The target is NADH-quinone oxidoreductase subunit E from Eubacteriales.

Target sequence: MQINENEVLNERTREILDYYRGLPERSSQEAIVEMLRELQGVHGCISPYVLEQAAEAAGVRDSMVQAICKRYPSLKTTPYSHEIILCTGRNCAAKGSLTVMDELRKRLGVGKNGISEDGTVCLRTRNCLKNCRRAPNVMVDGRMYSGLDAEAILRELKHR

Starting binder sequence: GRFISFRDLARVLYRLLREELPEEFNEILGDYSEQEFYEMMAVLYGDVAGEIVDADDLIDDILDFMFDLLYVDDEDYNPVRDRFEERVDRVLN

Backbone model:
């Protein structure tokens, strides 16, 4: 009896892909997002393999699926467990958010893709000036904080 | 606000990115034509595709998204944003 993790995952993965490939609206954002959520449930993240398979099933370019993953933060392209979103708009930058960003990047070893060296943290920035009244602002795992320096942010991560 | 069709906003953005961030654009989006770029944006922003939108409400959301997608450094954000606003104004005048 030859059942292994790859065979089981490929079977469930194939079932998901076949279902969405058959939808008349398979290329719609809604269908692609629902398919990606199911695939993420099986694979833990939207790996390059999963992304390629989803694009084929949806009948769109890989870059379209990549863009959708960026637009929906719940769709993870890597298996990170913590998310930092730092406001870097002009008001927050004037109050030091860029220095905080640089320090976080250095201390976490964040690469160009926003992922820390150990793979556990995703660092993102957002330049939304319309709502930035209490600078500098940061979200750690969905919770808003104001006035934190890099050390305080890292301390918050350690408590998680 | 500055009201513009979503198609015109996407067109302005496409030309801006190709001129200001050609390497970053090409690495991720390759040889997207202006029409293909609009079609991508229309799928992503389907709730406003084909409508007149307030550019002042969308510019930051769209640029944050594009910078994240294209892996563009944050230091380039404000200059590109200013140029985006200038080009939107030219279309509206």
């Amino acid at each position: 009896m030859q059942i292994n993790e790859n065979e089981v995952l490929n079977e469930r993965t194939r079932e998901i892909l076949d279902y969405y490939r058959g939808l008349p609206e398979r290329s719609s954002q809604e269908a692609i997002v629902e398919m990606l959520r199911e695939l993420q449930g099986v694979h833990g993240c939207i790996s390059p393999y999963v992304l390629e398979q989803a694009a084929e099933a949806a009948g769109v370019r890989d870059s379209m699926v990549q863009a959708i993953c960026k637009r929906y933060p719940s769709l993870k392209t890597t298996p990170y467990s913590h998310e930092i979103i730092l406001c870097t708009g002009r008001n927050c930058a004037a109050k030091g958010s860029l220095t905080v960003m640089d320090e976080l990047r250095k201390r976490l070893g964040v690469g160009k893709n926003g992922i820390s060296e150990d793979g556990t943290v995703c660092l993102r920035t957002r330049n939304c000036l319309k709502n930035c009244r209490r600078a500098p602002n940061v979200m750690v795992d969905g919770r808003m904080y104001s006035g934190l320096d890099a050390e305080a942010i890292l301390r918050e991560l350690k408590h998680r | 606000g500055r009201f513009i069709s979503f198609r015109d906003l996407a067109r302005v953005l496409y030309r801006l990115l190709r001129e200001e961030l050609p390497e970053e654009f090409n690495e991720i989006l390759g040889d997207y034509s202006e029409q293909e770029f609009y079609e991508m944006m229309a799928v992503l922003y389907g709730d406003v595709a084909g409508e007149i939108v307030d550019a002042d409400d969308l510019i930051d959301d769209i640029l944050d998204f594009m910078f994240d997608l294209l892996y563009v450094d944050d230091e380039d954000y404000n200059p590109v944003r200013d140029r985006f606003e200038e080009r939107v104004d030219r279309v509206l005048n």

All structures here are computer models, and every effect on binding is predicted from them rather than measured.

## Design 1: position 44

Mutating leucine 44 to lysine in helix 3 of the starting binder is predicted to be very harmful. The leucine rests against the target's Ala67, Ile68 and Arg71, and makes a backbone hydrogen bond to target Gln29. With lysine, the binder cannot be placed reliably. A positive charge probably suits neither the nonpolar patch nor the arginine beside it. The starting binder remains the baseline, the best design so far and the one that receives the next mutations.

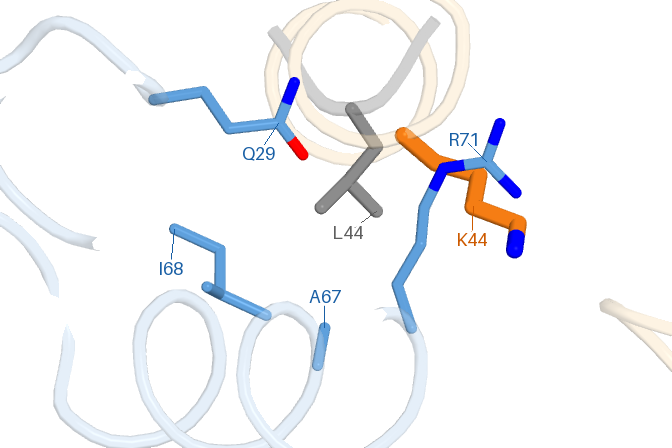
Leucine 44 to lysine, overlaid on the baseline pose, with the old side chain gray, the new one orange, and target Gln29, Ala67, Ile68 and Arg71 blue. Throughout, dashed lines are the polar contacts of just the one model drawn; the description keeps to bonds found in a majority of the models.

## Design 2: positions 36 and 68

Glutamate 36 to serine, together with aspartate 68 to glutamate, is disfavored by the calculation. In the baseline, binder Glu36 forms a salt bridge with target Arg61, and binder Asp68 forms one with target Lys70. Serine gives up a charge, while glutamate keeps one on a longer arm. Either could disturb the pairing, but the new pose is too uncertain to tell. Neither mutation is kept.

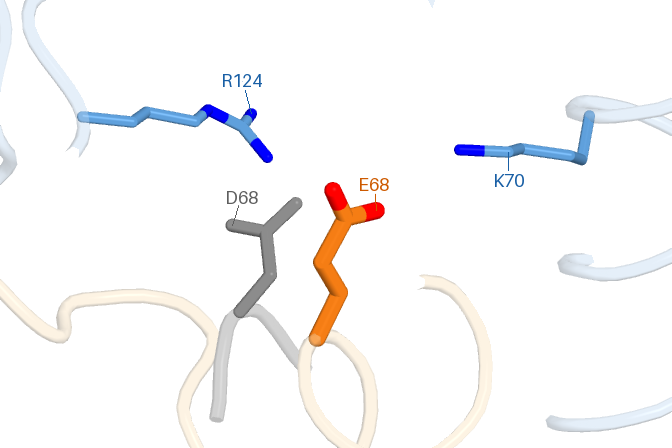
Aspartate 68 to glutamate, with target Lys70 and Arg124.

## Design 3: position 65

With phenylalanine 65 mutated to arginine in helix 4, the design is predicted to bind far worse. The ring lies against target Ala67, Lys70 and Arg71, and no dependable pose emerges once it is replaced. Lysine and arginine have hydrocarbon stems that can support a nonpolar neighbor, but their charged tips would likely repel another arginine. The baseline stands.

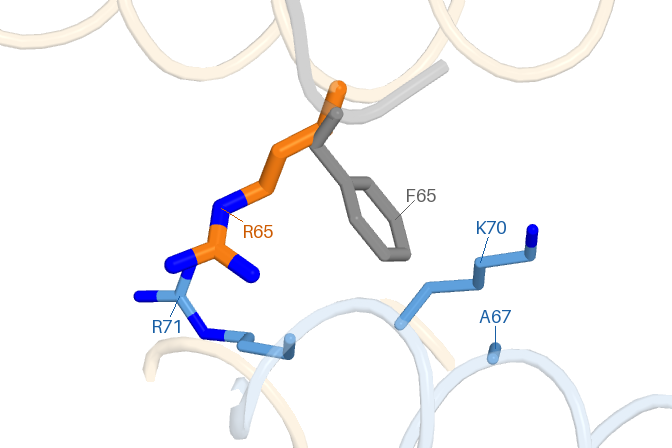
Phenylalanine 65 to arginine, overlaid on the baseline pose beside target Ala67, Lys70 and Arg71.

## Design 4: position 74

Aspartate 74 to glutamine, in helix 5, is strongly favored by the calculation. The aspartate only grazes target Thr88, Thr125 and Asn127. Glutamine forms hydrogen bonds with both threonines and fits against them and target Met101. A neutral polar group probably settles onto this surface more easily than a carboxylate, which is costly to pull out of water, and the added reach may help. This design becomes the baseline.

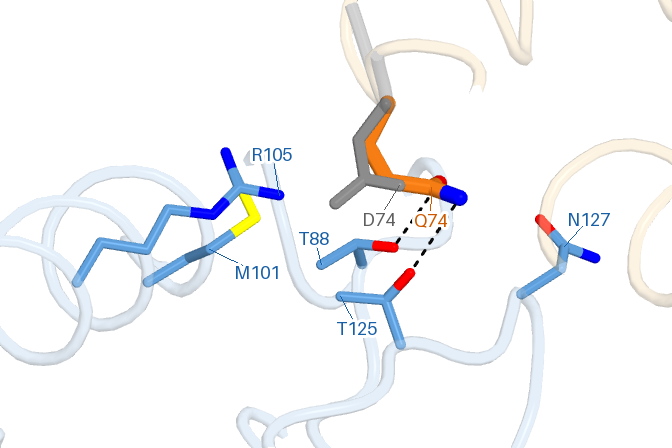
Aspartate 74 to glutamine, among target Thr88, Met101, Arg105, Thr125 and Asn127.

## Design 5: positions 32 and 40

The combination of tyrosine 32 to glutamate and methionine 40 to valine is predicted to be harmful. In a binder loop, Tyr32 leans on target Arg61 and Ser63 and hydrogen bonds to the serine. Glutamate keeps that bond but trades the packing for a salt bridge to Arg61. This arginine also gains a bridge to binder Glu39 and loses the one to binder Glu36. In helix 3, valine still touches target Met64, as methionine does. The new charge pairs may not repay the loss of bulk, and both mutations are dropped.

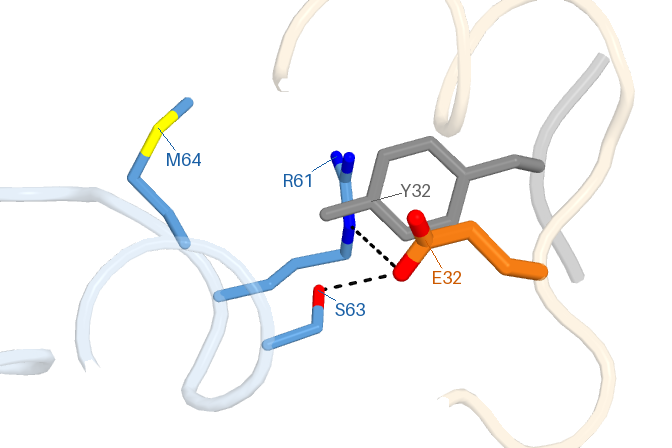
Tyrosine 32 to glutamate, near target Arg61, Ser63 and Met64.

## Design 6: positions 44 and 71

Mutating leucine 44 to glutamine and tyrosine 71 to tryptophan gives a design predicted to bind much worse. Binder Leu44 sits among target Met64, Ala67, Ile68 and Arg71, while Tyr71, in a binder loop, meets target Lys112 and Asn113. The double mutant has no trustworthy pose and is set aside. A polar group at position 44 is a plausible cause, as in design 1, though the larger tryptophan may contribute.

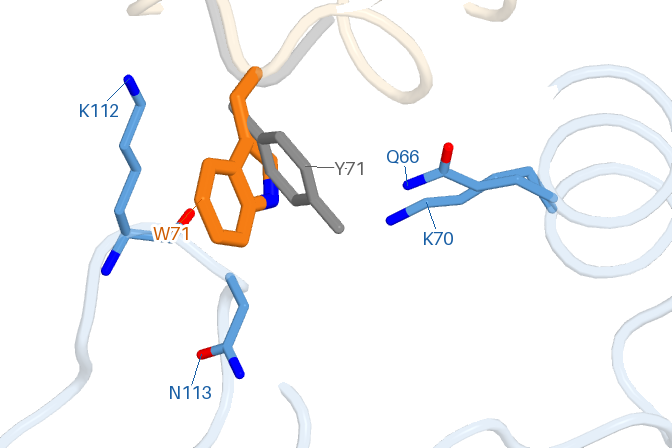
Tyrosine 71 to tryptophan, overlaid on the baseline pose with target Gln66, Lys70, Lys112 and Asn113.

## Design 7: position 64

Aspartate 64 to isoleucine, in helix 4, is heavily disfavored by the calculation. The aspartate contacts target Arg126 and Asn127 and hydrogen bonds to the latter's backbone. Isoleucine retains only the packing against Asn127. Hydrogen bonds appear elsewhere, but binder Tyr32, Tyr77 and Asn78 lose contacts. A branched hydrocarbon seems poorly matched to this polar stretch of the target, and the baseline is unchanged.

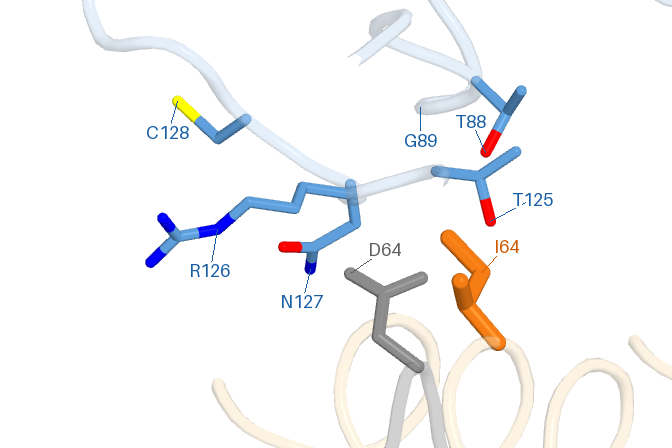
Aspartate 64 to isoleucine, with target residues including Thr125, Arg126 and Asn127.

## Design 8: positions 65 and 75

Phenylalanine 65 to leucine, paired with glutamate 75 to arginine, is predicted to be helpful. Leucine stays against target Lys70 and Arg71 but gives up the ring's contact with Ala67. In binder helix 5, Glu75 has no lasting partner, whereas arginine lies against target Leu98 and forms a salt bridge with target Asp102.

Elsewhere, binder Leu44 gains a backbone hydrogen bond to target Arg71, binder Val43 and Tyr45 lose hydrogen bonds, and binder Asp68 loses its bridge to target Lys70. The new arginine contacts could explain the gain, but neither mutation is tested alone. Both enter the baseline.

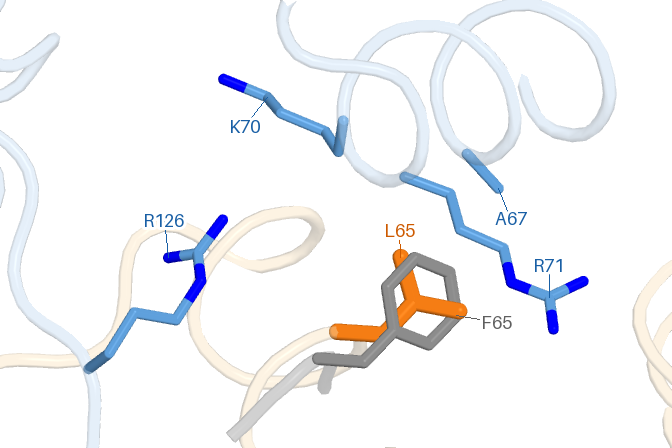
Phenylalanine 65 to leucine, beside target Ala67, Lys70, Arg71 and Arg126.

## Design 9: position 64

After mutation of aspartate 64 to glutamine, the design is predicted to bind better. Glutamine keeps the contact with target Arg126 but lacks the hydrogen bond to the backbone of target Asn127, and binder Gln74 loses its bond to target Thr88. These contacts do not explain the improvement. Given the isoleucine result, the site may prefer a side chain that is polar yet uncharged. Gln64 is carried forward.

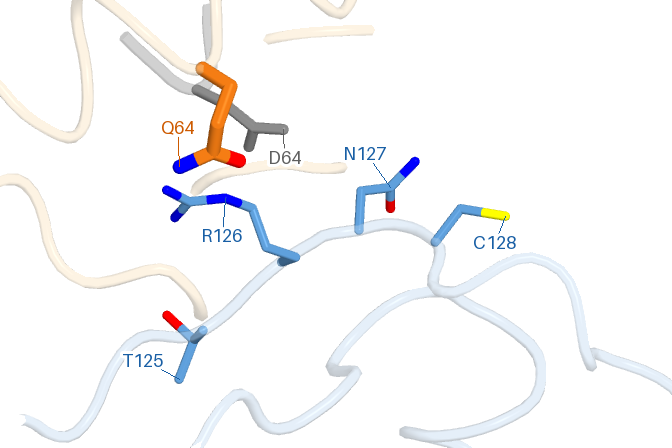
Aspartate 64 to glutamine, along target Thr125, Arg126, Asn127 and Cys128.

## Design 10: positions 64 and 78

Glutamine 64 to glutamate and asparagine 78 to aspartate are together disfavored by the calculation. Each turns an amide into an acid of similar size. Binder residue 64 shifts from target Arg126 to Asn127 and regains the hydrogen bond to its backbone. In helix 5, binder residue 78 loses steady contact with target Arg90, and binder Arg75 comes off target Leu98. Nearby arginines apparently do not guarantee a benefit from added negative charge. The baseline keeps both amides.

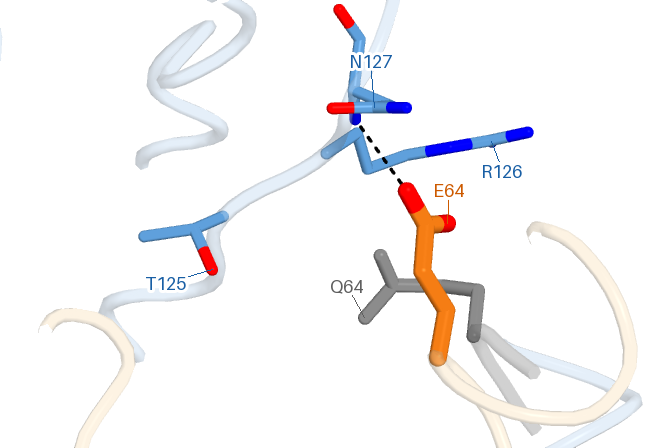
Glutamine 64 to glutamate, with target Thr125, Arg126 and Asn127.

## Design 11: positions 40 and 74

Methionine 40 to phenylalanine, with glutamine 74 to serine, is predicted to be harmless but of no clear benefit. Phenylalanine preserves the contact with target Met64 and also reaches Ala67. Serine still touches target Thr125, but loses the hydrogen bond to it and the contact with target Thr88. A gain may offset a loss, or both changes may matter little. The baseline stays as it is.

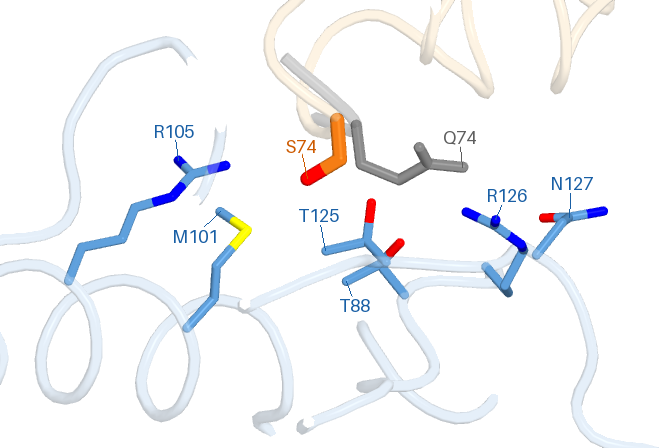
Glutamine 74 to serine, with target residues including Thr88, Met101 and Thr125.

## Design 12: positions 31 and 73

Two loop mutations, aspartate 31 to tryptophan and aspartate 73 to valine, are jointly predicted to be very harmful. Binder residue 31 merely brushes target Arg61 in either form. Binder Asp73, however, makes a salt bridge with target Arg105, and valine finds no stable contact. Losing that bridge is the likelier cause, although a large ring with little to rest on may carry its own cost. Both are discarded.

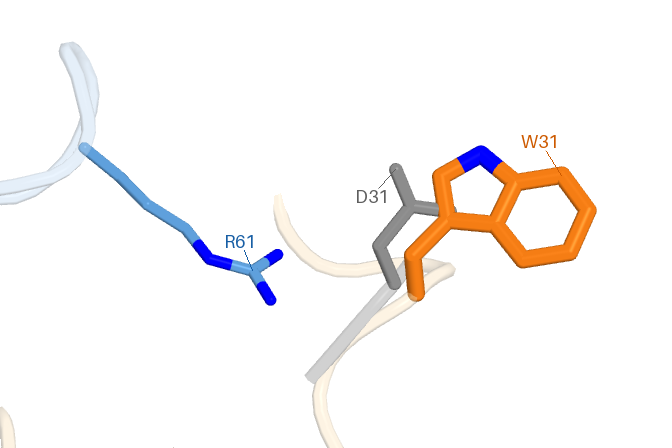
Aspartate 31 to tryptophan, near target Arg61.

## Design 13: positions 45 and 68

A design carrying tyrosine 45 to phenylalanine and aspartate 68 to serine is predicted to bind worse. Either ring at binder loop position 45 lies against target Arg71. Serine maintains contact with target Lys70 but lacks the salt bridge that binder Asp68 now makes with target Arg126. The missing charge probably matters, even though binder Gln74 recovers its hydrogen bond to target Thr88. The baseline holds.

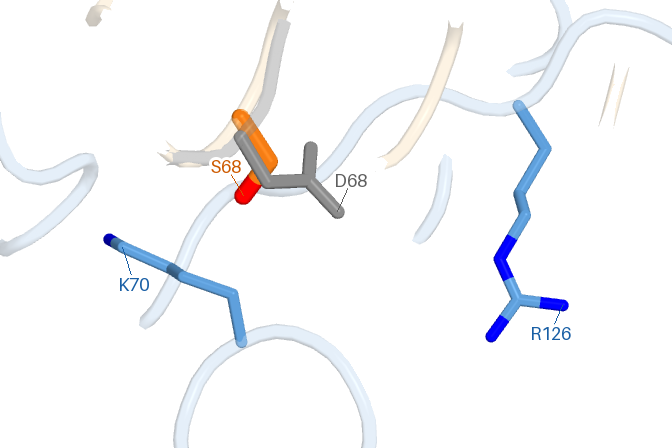
Aspartate 68 to serine, with target Lys70 and Arg126.

## Design 14: positions 32 and 68

When tyrosine 32 to alanine accompanies aspartate 68 to serine, the pair is strongly disfavored by the calculation. The bridge to target Arg126 disappears again. Alanine also loses the tyrosine's packing and hydrogen bond at target Ser63 and scarcely reaches Arg61. New contacts from binder Gln64 and Gln74 do not compensate. The penalty exceeds that of design 13, which shares the serine, suggesting that Tyr32 is important. Neither mutation is retained.

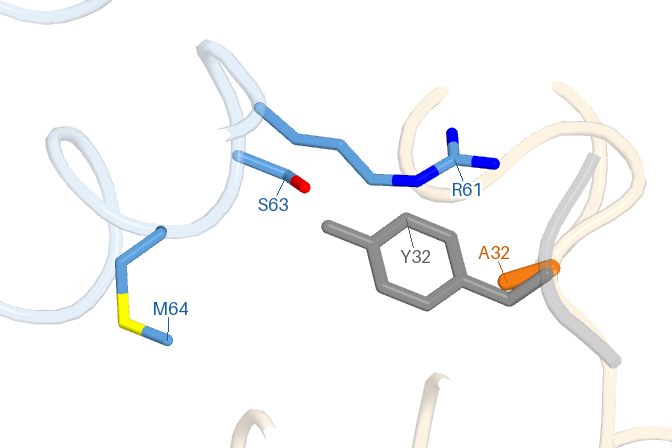
Tyrosine 32 to alanine, beside target Arg61, Ser63 and Met64.

## Design 15: position 36

Glutamate 36 to aspartate, in helix 3, is predicted to be harmless, leaving binding about the same. The shorter acid keeps the salt bridge with target Arg61 and also rests against it, while binder Arg75 loses contact with target Leu98. Charge appears to matter more than length here. With no clear gain, the baseline keeps glutamate.

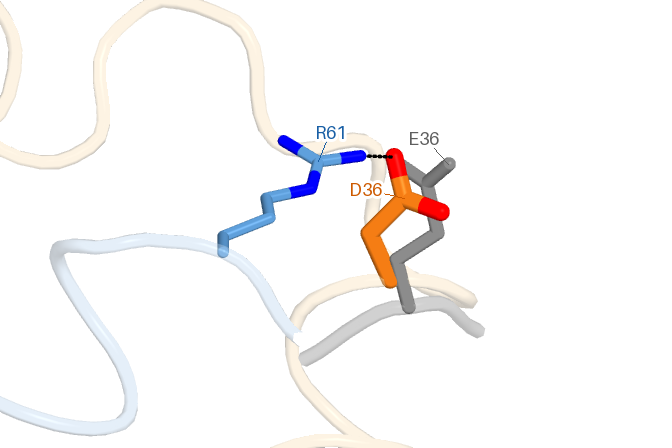
Glutamate 36 to aspartate, with target Arg61.

## Design 16: positions 29 and 36

Combining leucine 29 to valine with glutamate 36 to glutamine is predicted to be harmful. Binder residue 29, in helix 2, hardly meets target Ser63 before or after. Glutamine resembles glutamate in shape but cannot form the salt bridge with target Arg61, and binder Tyr32 also loses its packing against Ser63. This supports a need for charge at position 36, though valine, a poorer helix former than leucine, may share the blame. The pair is not adopted.

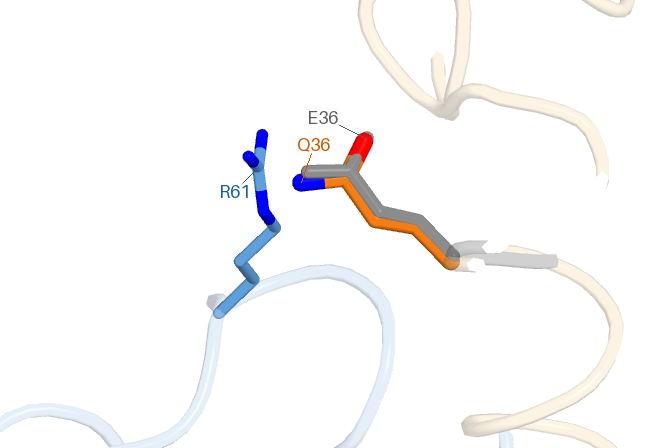
Glutamate 36 to glutamine, with target Arg61.

## Design 17: positions 31 and 64

With aspartate 31 mutated to asparagine and glutamine 64 to phenylalanine, the design is predicted to bind worse. Binder residue 31 stays at the fringe of target Arg61. Phenylalanine spreads across target Thr125, Arg126 and Asn127, where glutamine meets only Arg126, and binder Arg75 slips off target Leu98. As with isoleucine, a nonpolar group may be mismatched to this polar surface, even when it touches more of it. The baseline is retained.

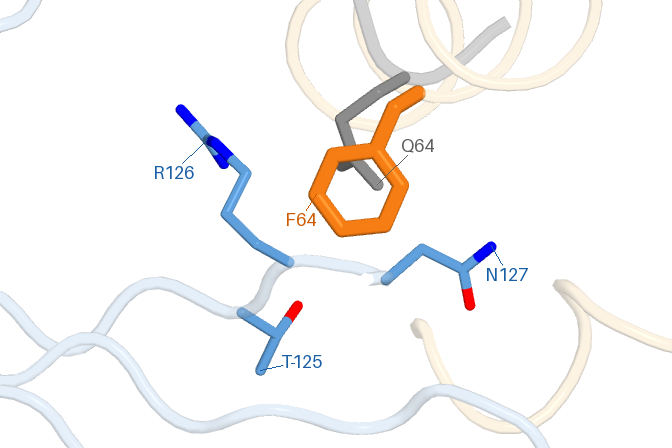
Glutamine 64 to phenylalanine, along target Thr125, Arg126 and Asn127.

## Design 18: position 69

Leucine 69 to phenylalanine, in helix 4, is disfavored by the calculation. The ring keeps leucine's contacts with target Gln66 and Ala67 and adds Ser63, while binder Gln64 gains a hydrogen bond to the backbone of target Thr125. The contacts do not account for the decline, though the rigid ring may fit less comfortably. Leucine stays.

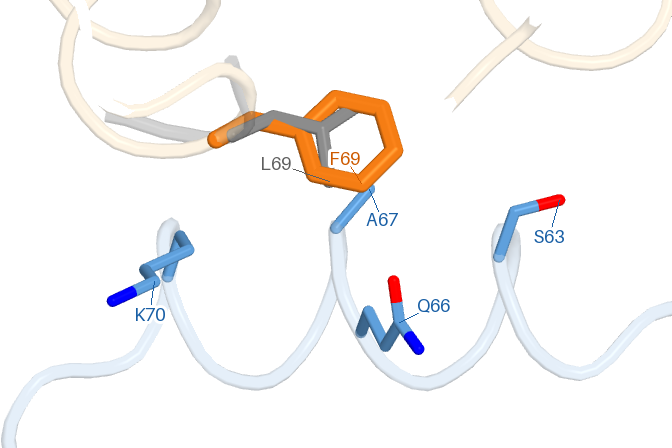
Leucine 69 to phenylalanine, among target Ser63, Gln66, Ala67 and Lys70.

## What the target wants

Design 9 is the best overall and is predicted to bind far better than the starting binder. It carries aspartate 64 to glutamine, phenylalanine 65 to leucine, aspartate 74 to glutamine and glutamate 75 to arginine.

Final binder sequence: GRFISFRDLARVLYRLLREELPEEFNEILGDYSEQEFYEMMAVLYGDVAGEIVDADDLIDDILQLMFDLLYVDQRDYNPVRDRFEERVDRVLN

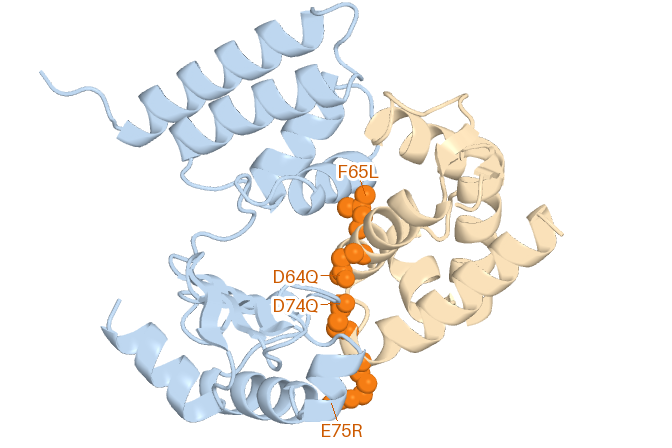
The final complex, with the target pale blue, the binder pale orange, and side chains that differ from the start as orange spheres.

The predictions favor nonpolar binder residues along the target helix that runs through Met64, Ala67 and Arg71. These are leucine at 44 and 69, leucine or phenylalanine at 65, and methionine or possibly phenylalanine at 40. Beside them, binder Tyr32 supplies both packing and a hydrogen bond at target Ser63. Against target Thr88 and the stretch from Thr125 to Asn127, they favor neutral polar side chains, and glutamine at binder positions 64 and 74 is supported in each case by a single mutation.

The predictions also favor keeping charges paired: either acid at binder position 36 for target Arg61, binder Asp68 for target Arg126, binder Asp73 for target Arg105, and binder Arg75 for target Asp102. This evidence comes mostly from double mutations and is less certain.

The clearest things to avoid, by these predictions, are positive charge at binder positions 44 and 65, isoleucine at 64, and phenylalanine at 69. The double mutations also caution against glutamine at 44, an aromatic ring at 64, shrinking Tyr32, and removing the acids that pair with the target's arginines.